# An antibody Fv against an ASCH domain-containing protein

The starting design is an antibody Fv that sits against a largely helical surface of a bacterial ASCH domain-containing protein, mainly through its heavy-chain loops. All structures and binding changes described here are computed from predicted interfaces rather than measured.

Target sequence: MNIIFKEEALSELYETGKTKDKKYKQICKNKRLVDGYIRAVGIIYDVECTDELKNFSFLHYEKLRHQQKEPLSSVRLVNGLVERLLFKETQDGIEVELIEIDSTHYGNKK

Starting design: VH: QVQLVQSGAEVKKPGASVKVSCKASGYTFILYHIHWVRQAPGQGLEWMGYINNNYGFTKYAQNFQDRVTMTRDTSISTAYMELSRLRSDDTAVYYCARGITRFPYIALGYWGQGTTVTVSS VL: DIVMSQSPSSLSASVGDRVTITCKSSQSIYSKQHKKNALAWYQQKPGKSPKLLIYWADKLESGVPDRFSGSGSGTDFTLTISSLQPEDFATYYCQQFSSRITFGQGTKLEIK

A model of the two together, with the target as the first chain:
Amino acid sequence: MNIIFKEEALSELYETGKTKDKKYKQICKNKRLVDGYIRAVGIIYDVECTDELKNFSFLHYEKLRHQQKEPLSSVRLVNGLVERLLFKETQDGIEVELIEIDSTHYGNKK
Amino acid sequence: QVQLVQSGAEVKKPGASVKVSCKASGYTFILYHIHWVRQAPGQGLEWMGYINNNYGFTKYAQNFQDRVTMTRDTSISTAYMELSRLRSDDTAVYYCARGITRFPYIALGYWGQGTTVTVSS
Amino acid sequence: DIVMSQSPSSLSASVGDRVTITCKSSQSIYSKQHKKNALAWYQQKPGKSPKLLIYWADKLESGVPDRFSGSGSGTDFTLTISSLQPEDFATYYCQQFSSRITFGQGTKLEIK
């Protein structure tokens, strides 16, 4: 399905496995997280709609509730790690906008 | 130096199966999809589907969904297309192709030489 | 499925002629992600694999002569050969890659 990258850094990370954006410095140092991100984005490209993400149990696909905001969804990048890829579903779940990789310890401030 | 080298011509009877191979070189095999496209004699190009070589995900065109199987062996950088329950109208040249980028739906910049499959009584 | 319709089905022309081949999609093939139309053009000679000429409707593939050009938007697209050469007699296919992949039926360009 169609993917829109909210940030150039997310596109660079998928295309090359690297980005110079300091926001993702710690992610880029962790091969498992980089590989998990590339795999998750690849699966999102391959499926017809976001409902099919449920077929990949290791992704732990879920919708996050947001008061007065557009709803966000998430998938886990690596089993046993806390980092999640956050994305917005549009077009009744046949298009996504990748927002960021969320890290509970270091967030997007790096 | 991207190259896709396919297996040789096949002659089959109706009801049989055929498996065509596509050996890739000159790039990192698991990073790109392999598409399969066929062309019946004197006819146009028909997309059959693709395989994501990284984790083996497949997407098949509706017409082939119940008869085609696409696989790969990453250890030898080789993709396979198997078509079962062959009919005479499956007589065609079968191509493997790779996109110009890693996106699954993209222009096909690199093509194998084609494999002729003839299905006859 | 997005249906791709080419016109004409065949065409006779002379060396040096300007040739225009059209391709129409059954729906828009504009990609919001890439901000471009998801269309490619291929050349195929008898007994040979297809050769990519143009992608994203108007982008010339490396090594393709600049007498080939592509244009169009929405559902209507054209391939133009500005001055036909002897090696350009072939069959030409358009292809969409917006939703899965489909090809036009082909346009055979023959020497007059």

Binder residues carry H: for the heavy chain or L: for the light chain, and target residues have no prefix. Numbering runs sequentially along each chain.

Target D46 lies at the centre of the site, hydrogen bonded to H:H33, H:Y50, H:N52 and H:Y55. Nearby, E48 forms salt bridges with H:K59 and L:R100, while CDR-H3 rests against Y14 and Y45. Each mutant makes one replacement in the parent sequence, meaning the best design so far, and is compared with it.

## CDR-H3 beside Y14 and Y45

H:R102 lies against Y14 and hydrogen bonds to its backbone. Does H:R102K bring about stronger binding than that of the parent sequence?

Prediction: No, binding is about the same, and the parent sequence stays. Lysine still touches Y14, bonds to it through its own backbone, and also bonds to the backbone of E15. Either long, positive side chain seems able to serve here.

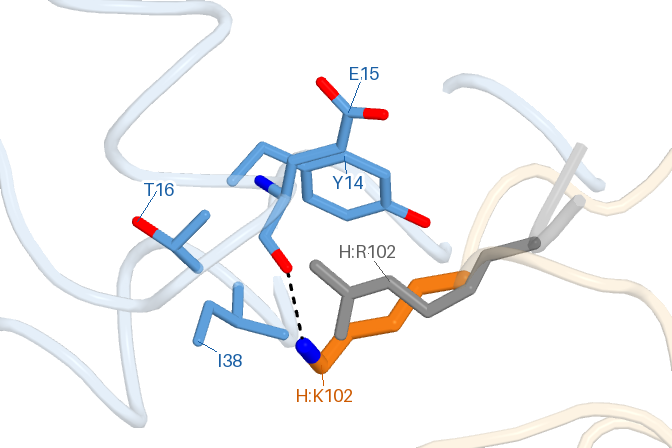
H:R102K is shown near Y14, E15, T16 and I38, with the old side chain in gray, the new one in orange and target residues in blue. Here and below, any dashes link polar atoms that lie close in one sampled model; some don't hold up in repeat predictions, and the text doesn't count them.

Next door, H:F103 rests against Y45. Does H:F103H, which supplies a smaller, more polar ring, raise, lower or preserve binding?

Prediction: It roughly preserves it, and the replacement is not kept. Histidine meets Y45 as phenylalanine does, which may be why exchanging the rings matters little.

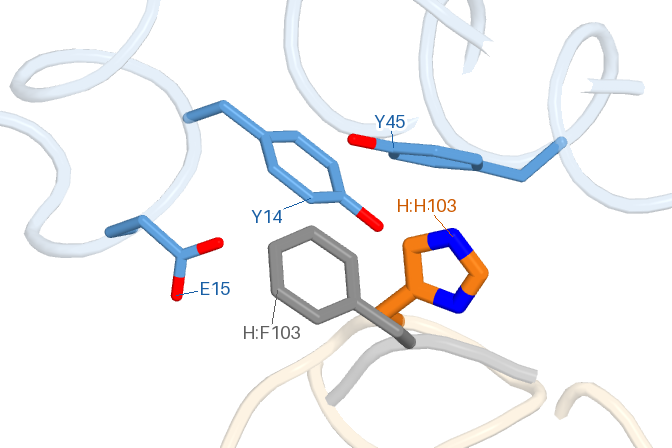
H:F103H is shown with target Y14, E15 and Y45.

## The flanks of the site, at R39 and Y45

In CDR-H2, H:N54 has no steady contact with the target. In which direction does H:N54D push binding?

Prediction: Upward, and this mutant becomes the parent sequence. Aspartate forms a salt bridge with R39. It has nearly the shape of asparagine, so the gain probably comes from placing a negative charge beside the target's arginine without adding bulk.

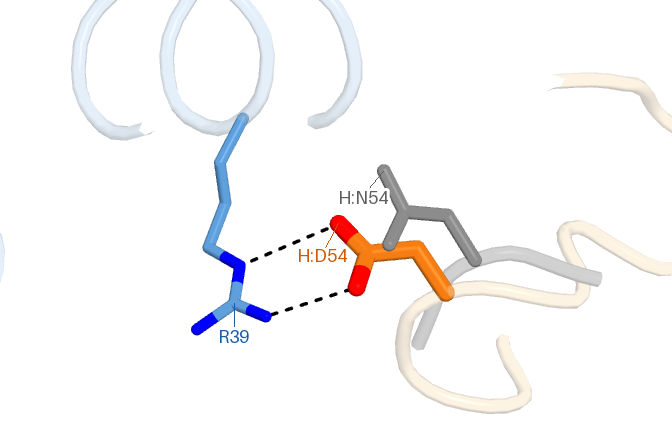
H:N54D is shown beside target R39.

In this new parent sequence, H:F103 touches Y14, E15 and Y45. What is the expected binding outcome of H:F103Q?

Prediction: Probably improved binding, so glutamine is carried forward alongside H:D54. It keeps only the Y45 contact, while H:D54 settles against R39. The contacts alone do not explain the gain, though a flexible, polar amide may suit the neighbourhood of charged E15 better than a phenyl ring does.

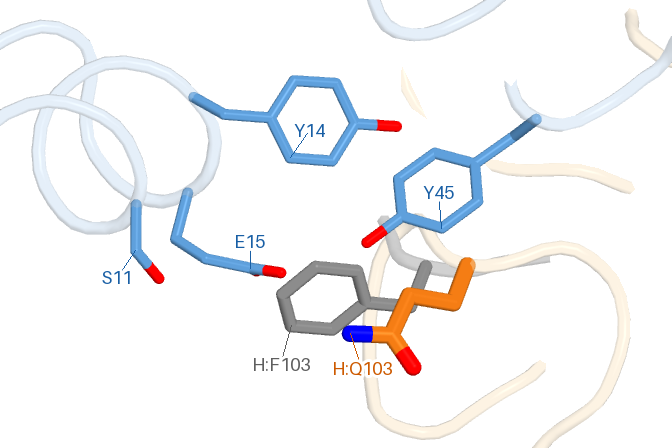
H:F103Q is shown among target S11, Y14, E15 and Y45.

## The aromatic residues around D46

The ring of H:F57, in CDR-H2, lies against D46. Does H:F57R give stronger binding than the parent sequence?

Prediction: No, binding weakens greatly, and phenylalanine stays. Arginine still touches D46, hydrogen bonds to its backbone and forms a salt bridge with E52. Elsewhere, a salt bridge that the parent sequence makes between L:K32 and E95 disappears. The new polar contacts apparently cannot make up for losing a flat, rigid ring.

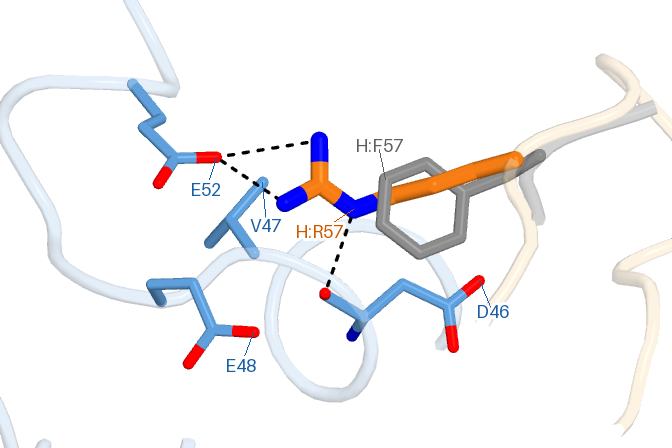
H:F57R is shown with target D46, V47, E48 and E52.

H:Y50, in the same loop, both leans against D46 and hydrogen bonds to it. Does H:Y50N raise, lower or preserve binding?

Prediction: It lowers it sharply, and tyrosine is retained. Asparagine makes no lasting target contact, and the L:K32 bridge is lost again. Although an amide can donate hydrogen bonds, this one is probably too short to reach D46. Added contact between H:H33 and D46 does not compensate.

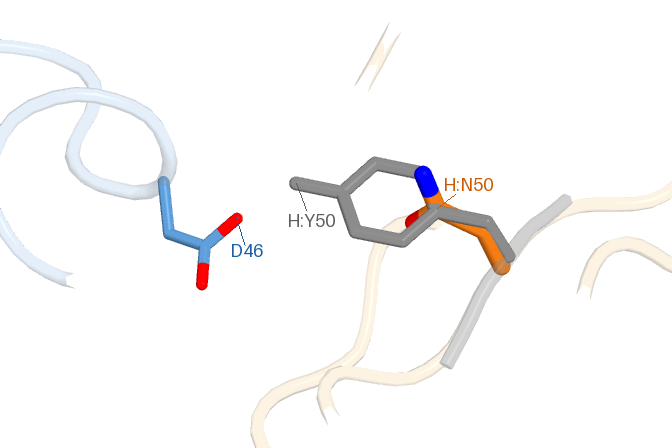
H:Y50N is shown beside target D46.

## CDR-H3 and the edge of CDR-H1

H:R102 still lies along Y14 and bonds to its backbone. In which direction does trimming the side chain with H:R102A push binding?

Prediction: Steeply downward, so arginine stays. Alanine touches Y14 and bonds to it through its own backbone, but the Fv shifts on the target. The salt bridges from L:K32 to E95 and from L:R100 to E48 both break. Since lysine is tolerated, a long, positive side chain that reaches the target backbone may help hold the whole Fv in position.

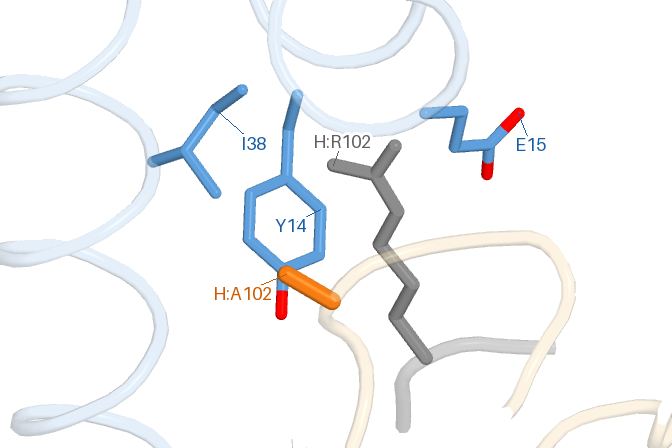
H:R102A is shown with target Y14, E15 and I38.

H:I30, in CDR-H1, makes no consistent contact with the target. What is the expected binding outcome of H:I30T?

Prediction: Probably unchanged binding, and the parent sequence is kept. Threonine does not engage the target either, so the added polarity likely falls outside the working interface.

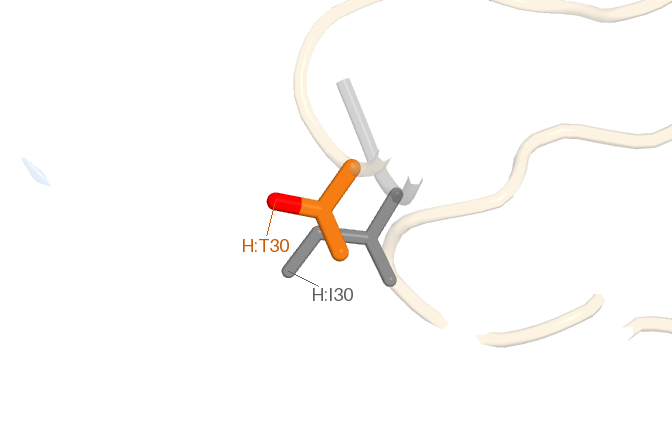
H:I30T is shown with no target residue close enough to be drawn.

## CDR-H2 along R39, I43 and D46

H:F57V puts a small, branched hydrophobic residue in place of the ring that covers D46. Does it strengthen binding relative to the parent sequence?

Prediction: No, binding is much weaker, and valine is set aside. It still touches D46, but H:Y55 loses contact with F56, H:D54 fits less closely against R39, and the L:K32 bridge goes. Together with the arginine mutant, this suggests that the shape of the phenyl ring matters, perhaps as a support for the surrounding loop.

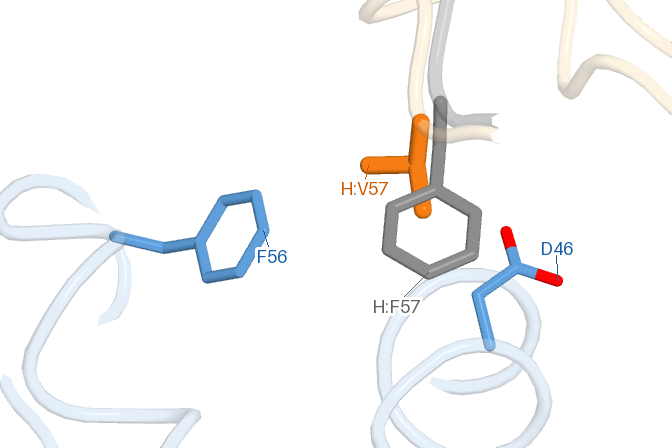
H:F57V is shown with target D46 and F56.

H:D54 nestles against R39 and forms a salt bridge with it. Does H:D54E, which lengthens the acid by one carbon, raise, lower or preserve binding?

Prediction: It lowers it greatly, and aspartate remains. Glutamate keeps the salt bridge but loses the close fit against R39. H:Y50 also stops leaning on D46, and the L:K32 bridge is absent. The longer side chain probably makes its ion pair at the expense of how the loop sits.

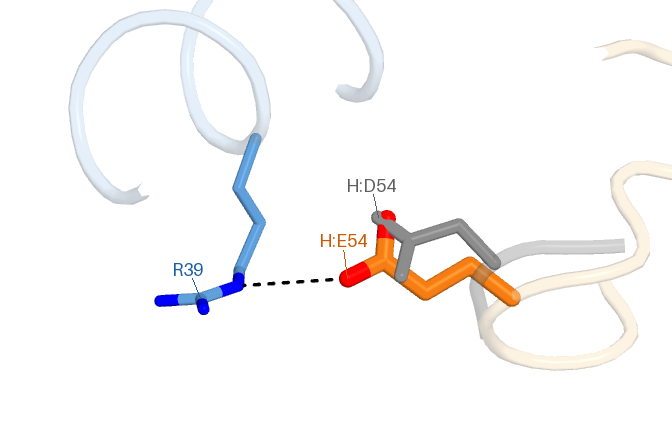
H:D54E is shown beside target R39.

H:Y55 lies against R39, I43 and F56 and hydrogen bonds to D46. In which direction does H:Y55W push binding?

Prediction: Far downward, so tyrosine stays. Tryptophan touches I43, D46 and F56 and still bonds to D46, but the contact with R39 and the L:K32 bridge are lost. These changes only partly explain so large a drop. The bulkier indole may fit poorly in a space that suits tyrosine.

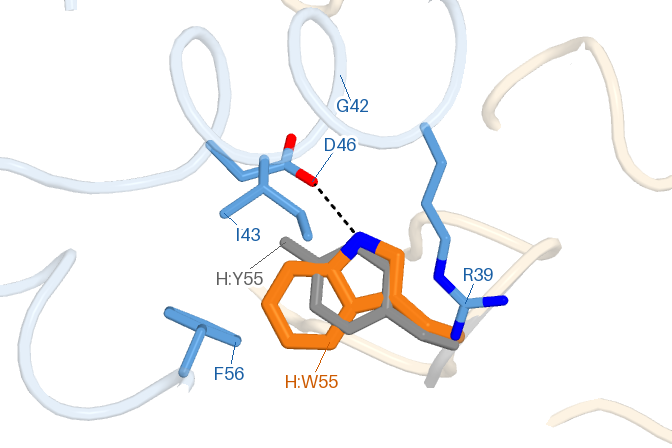
H:Y55W is shown among target R39, G42, I43, D46 and F56.

H:D54L exchanges the acid paired with R39 for a nonpolar side chain with similar branching. What binding outcome is expected?

Prediction: Probably diminished binding, and leucine is not kept. It touches R39 but cannot form a salt bridge. The drop is milder than with glutamate, so the series at this position suggests that both charge and length matter, with aspartate satisfying both.

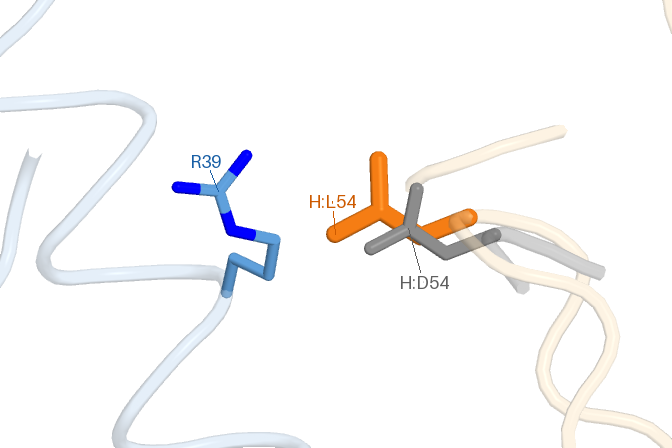
H:D54L is shown beside target R39.

## From Y14 and Y45 to G42 and D46

H:Q103 rests against Y45. Does H:Q103L bring about stronger binding than that of the parent sequence?

Prediction: No, binding weakens, and glutamine is retained. Leucine touches Y14 as well as Y45, yet the light-chain salt bridges to E95 and E48 are lost. Glutamine outranks both leucine and phenylalanine, while histidine only matches phenylalanine, so this spot may prefer polarity combined with flexibility.

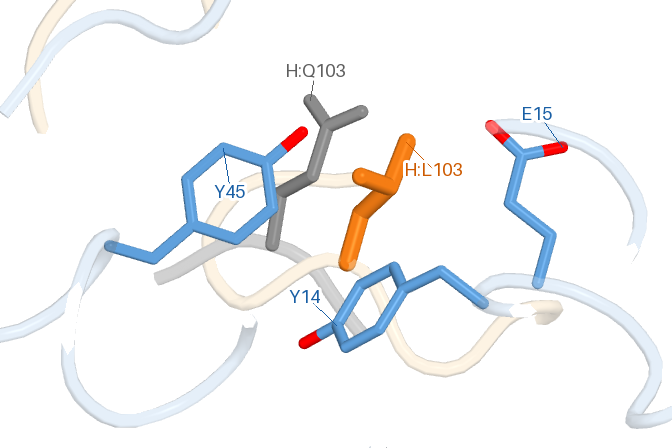
H:Q103L is shown with target Y14, E15 and Y45.

In the current parent sequence, H:H33 of CDR-H1 only grazes D46. Does H:H33R raise, lower or preserve binding?

Prediction: It raises it, and this mutant becomes the parent sequence. Arginine forms a salt bridge with D46 and hydrogen bonds to Y14 and the backbone of G42. H:R102 gains contact with E15, although H:D54 sits less snugly against R39. Arginine's reach and positive charge likely let it engage groups that histidine reaches poorly.

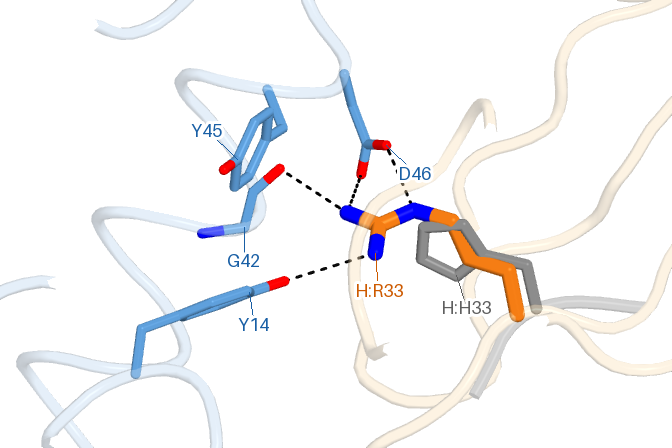
H:H33R is shown among target Y14, G42, Y45 and D46.

H:N52, in CDR-H2, hydrogen bonds to D46. In which direction does placing another arginine there, with H:N52R, push binding?

Prediction: Strongly downward, so asparagine stays. The arginine forms a salt bridge with D46, touches G42 and bonds to the backbones of R39 and G42. However, H:D54 loses its salt bridge to R39, and H:R102 loses its hydrogen bonds with E15. With H:R33 already at D46 and G42, another large cation probably crowds the site.

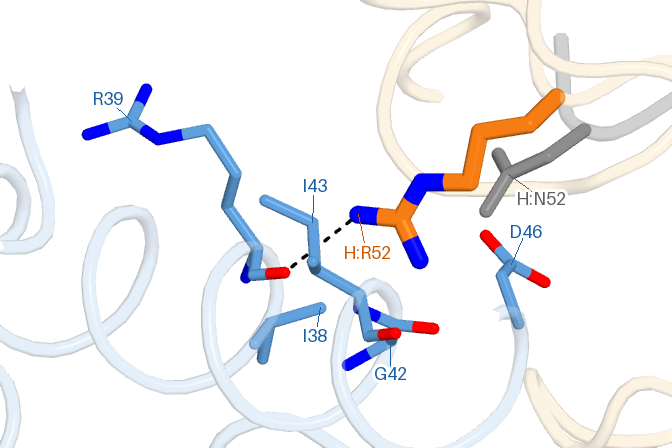
H:N52R is shown among target I38, R39, G42, I43 and D46.

## The whole interface

The best design of the series combines H:H33R, H:N54D and H:F103Q. It is predicted to bind far better than the starting design, and its interface is modelled with confidence.

Final design: VH: QVQLVQSGAEVKKPGASVKVSCKASGYTFILYRIHWVRQAPGQGLEWMGYINNDYGFTKYAQNFQDRVTMTRDTSISTAYMELSRLRSDDTAVYYCARGITRQPYIALGYWGQGTTVTVSS VL: DIVMSQSPSSLSASVGDRVTITCKSSQSIYSKQHKKNALAWYQQKPGKSPKLLIYWADKLESGVPDRFSGSGSGTDFTLTISSLQPEDFATYYCQQFSSRITFGQGTKLEIK

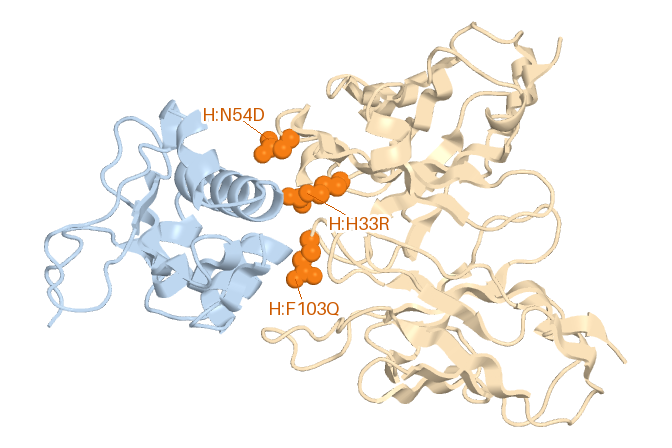
The final complex is shown with the target in pale blue, the binder in pale orange and the side chains that differ from the start as orange spheres.

## What this target wants from a binder

The predictions favor an interface built around D46, with arginine at H:33 for a salt bridge, hydrogen bonds from H:Y50, H:N52 and H:Y55, and a phenyl ring at H:57. H:Y55 also covers the hydrophobic I43 and F56. On either side they favor complementary charges, with a short acid at H:54 facing R39, and the positive H:K59 and L:R100 facing E48, although no mutant tests that pair directly.

In CDR-H3, they favor a long, positive side chain at H:102 beside Y14 and E15, and glutamine at H:103, which joins H:P104 against Y45. H:30 accepts either isoleucine or threonine.

The predictions disfavor shortening H:Y50 or H:R102, enlarging H:N52 or H:Y55, removing the ring at H:57, lengthening or neutralizing the acid at H:54, and placing a hydrophobic residue at H:103. A new contact is worth judging by what it displaces, since several mutants gain one locally, lose a salt bridge elsewhere and are predicted to bind more weakly.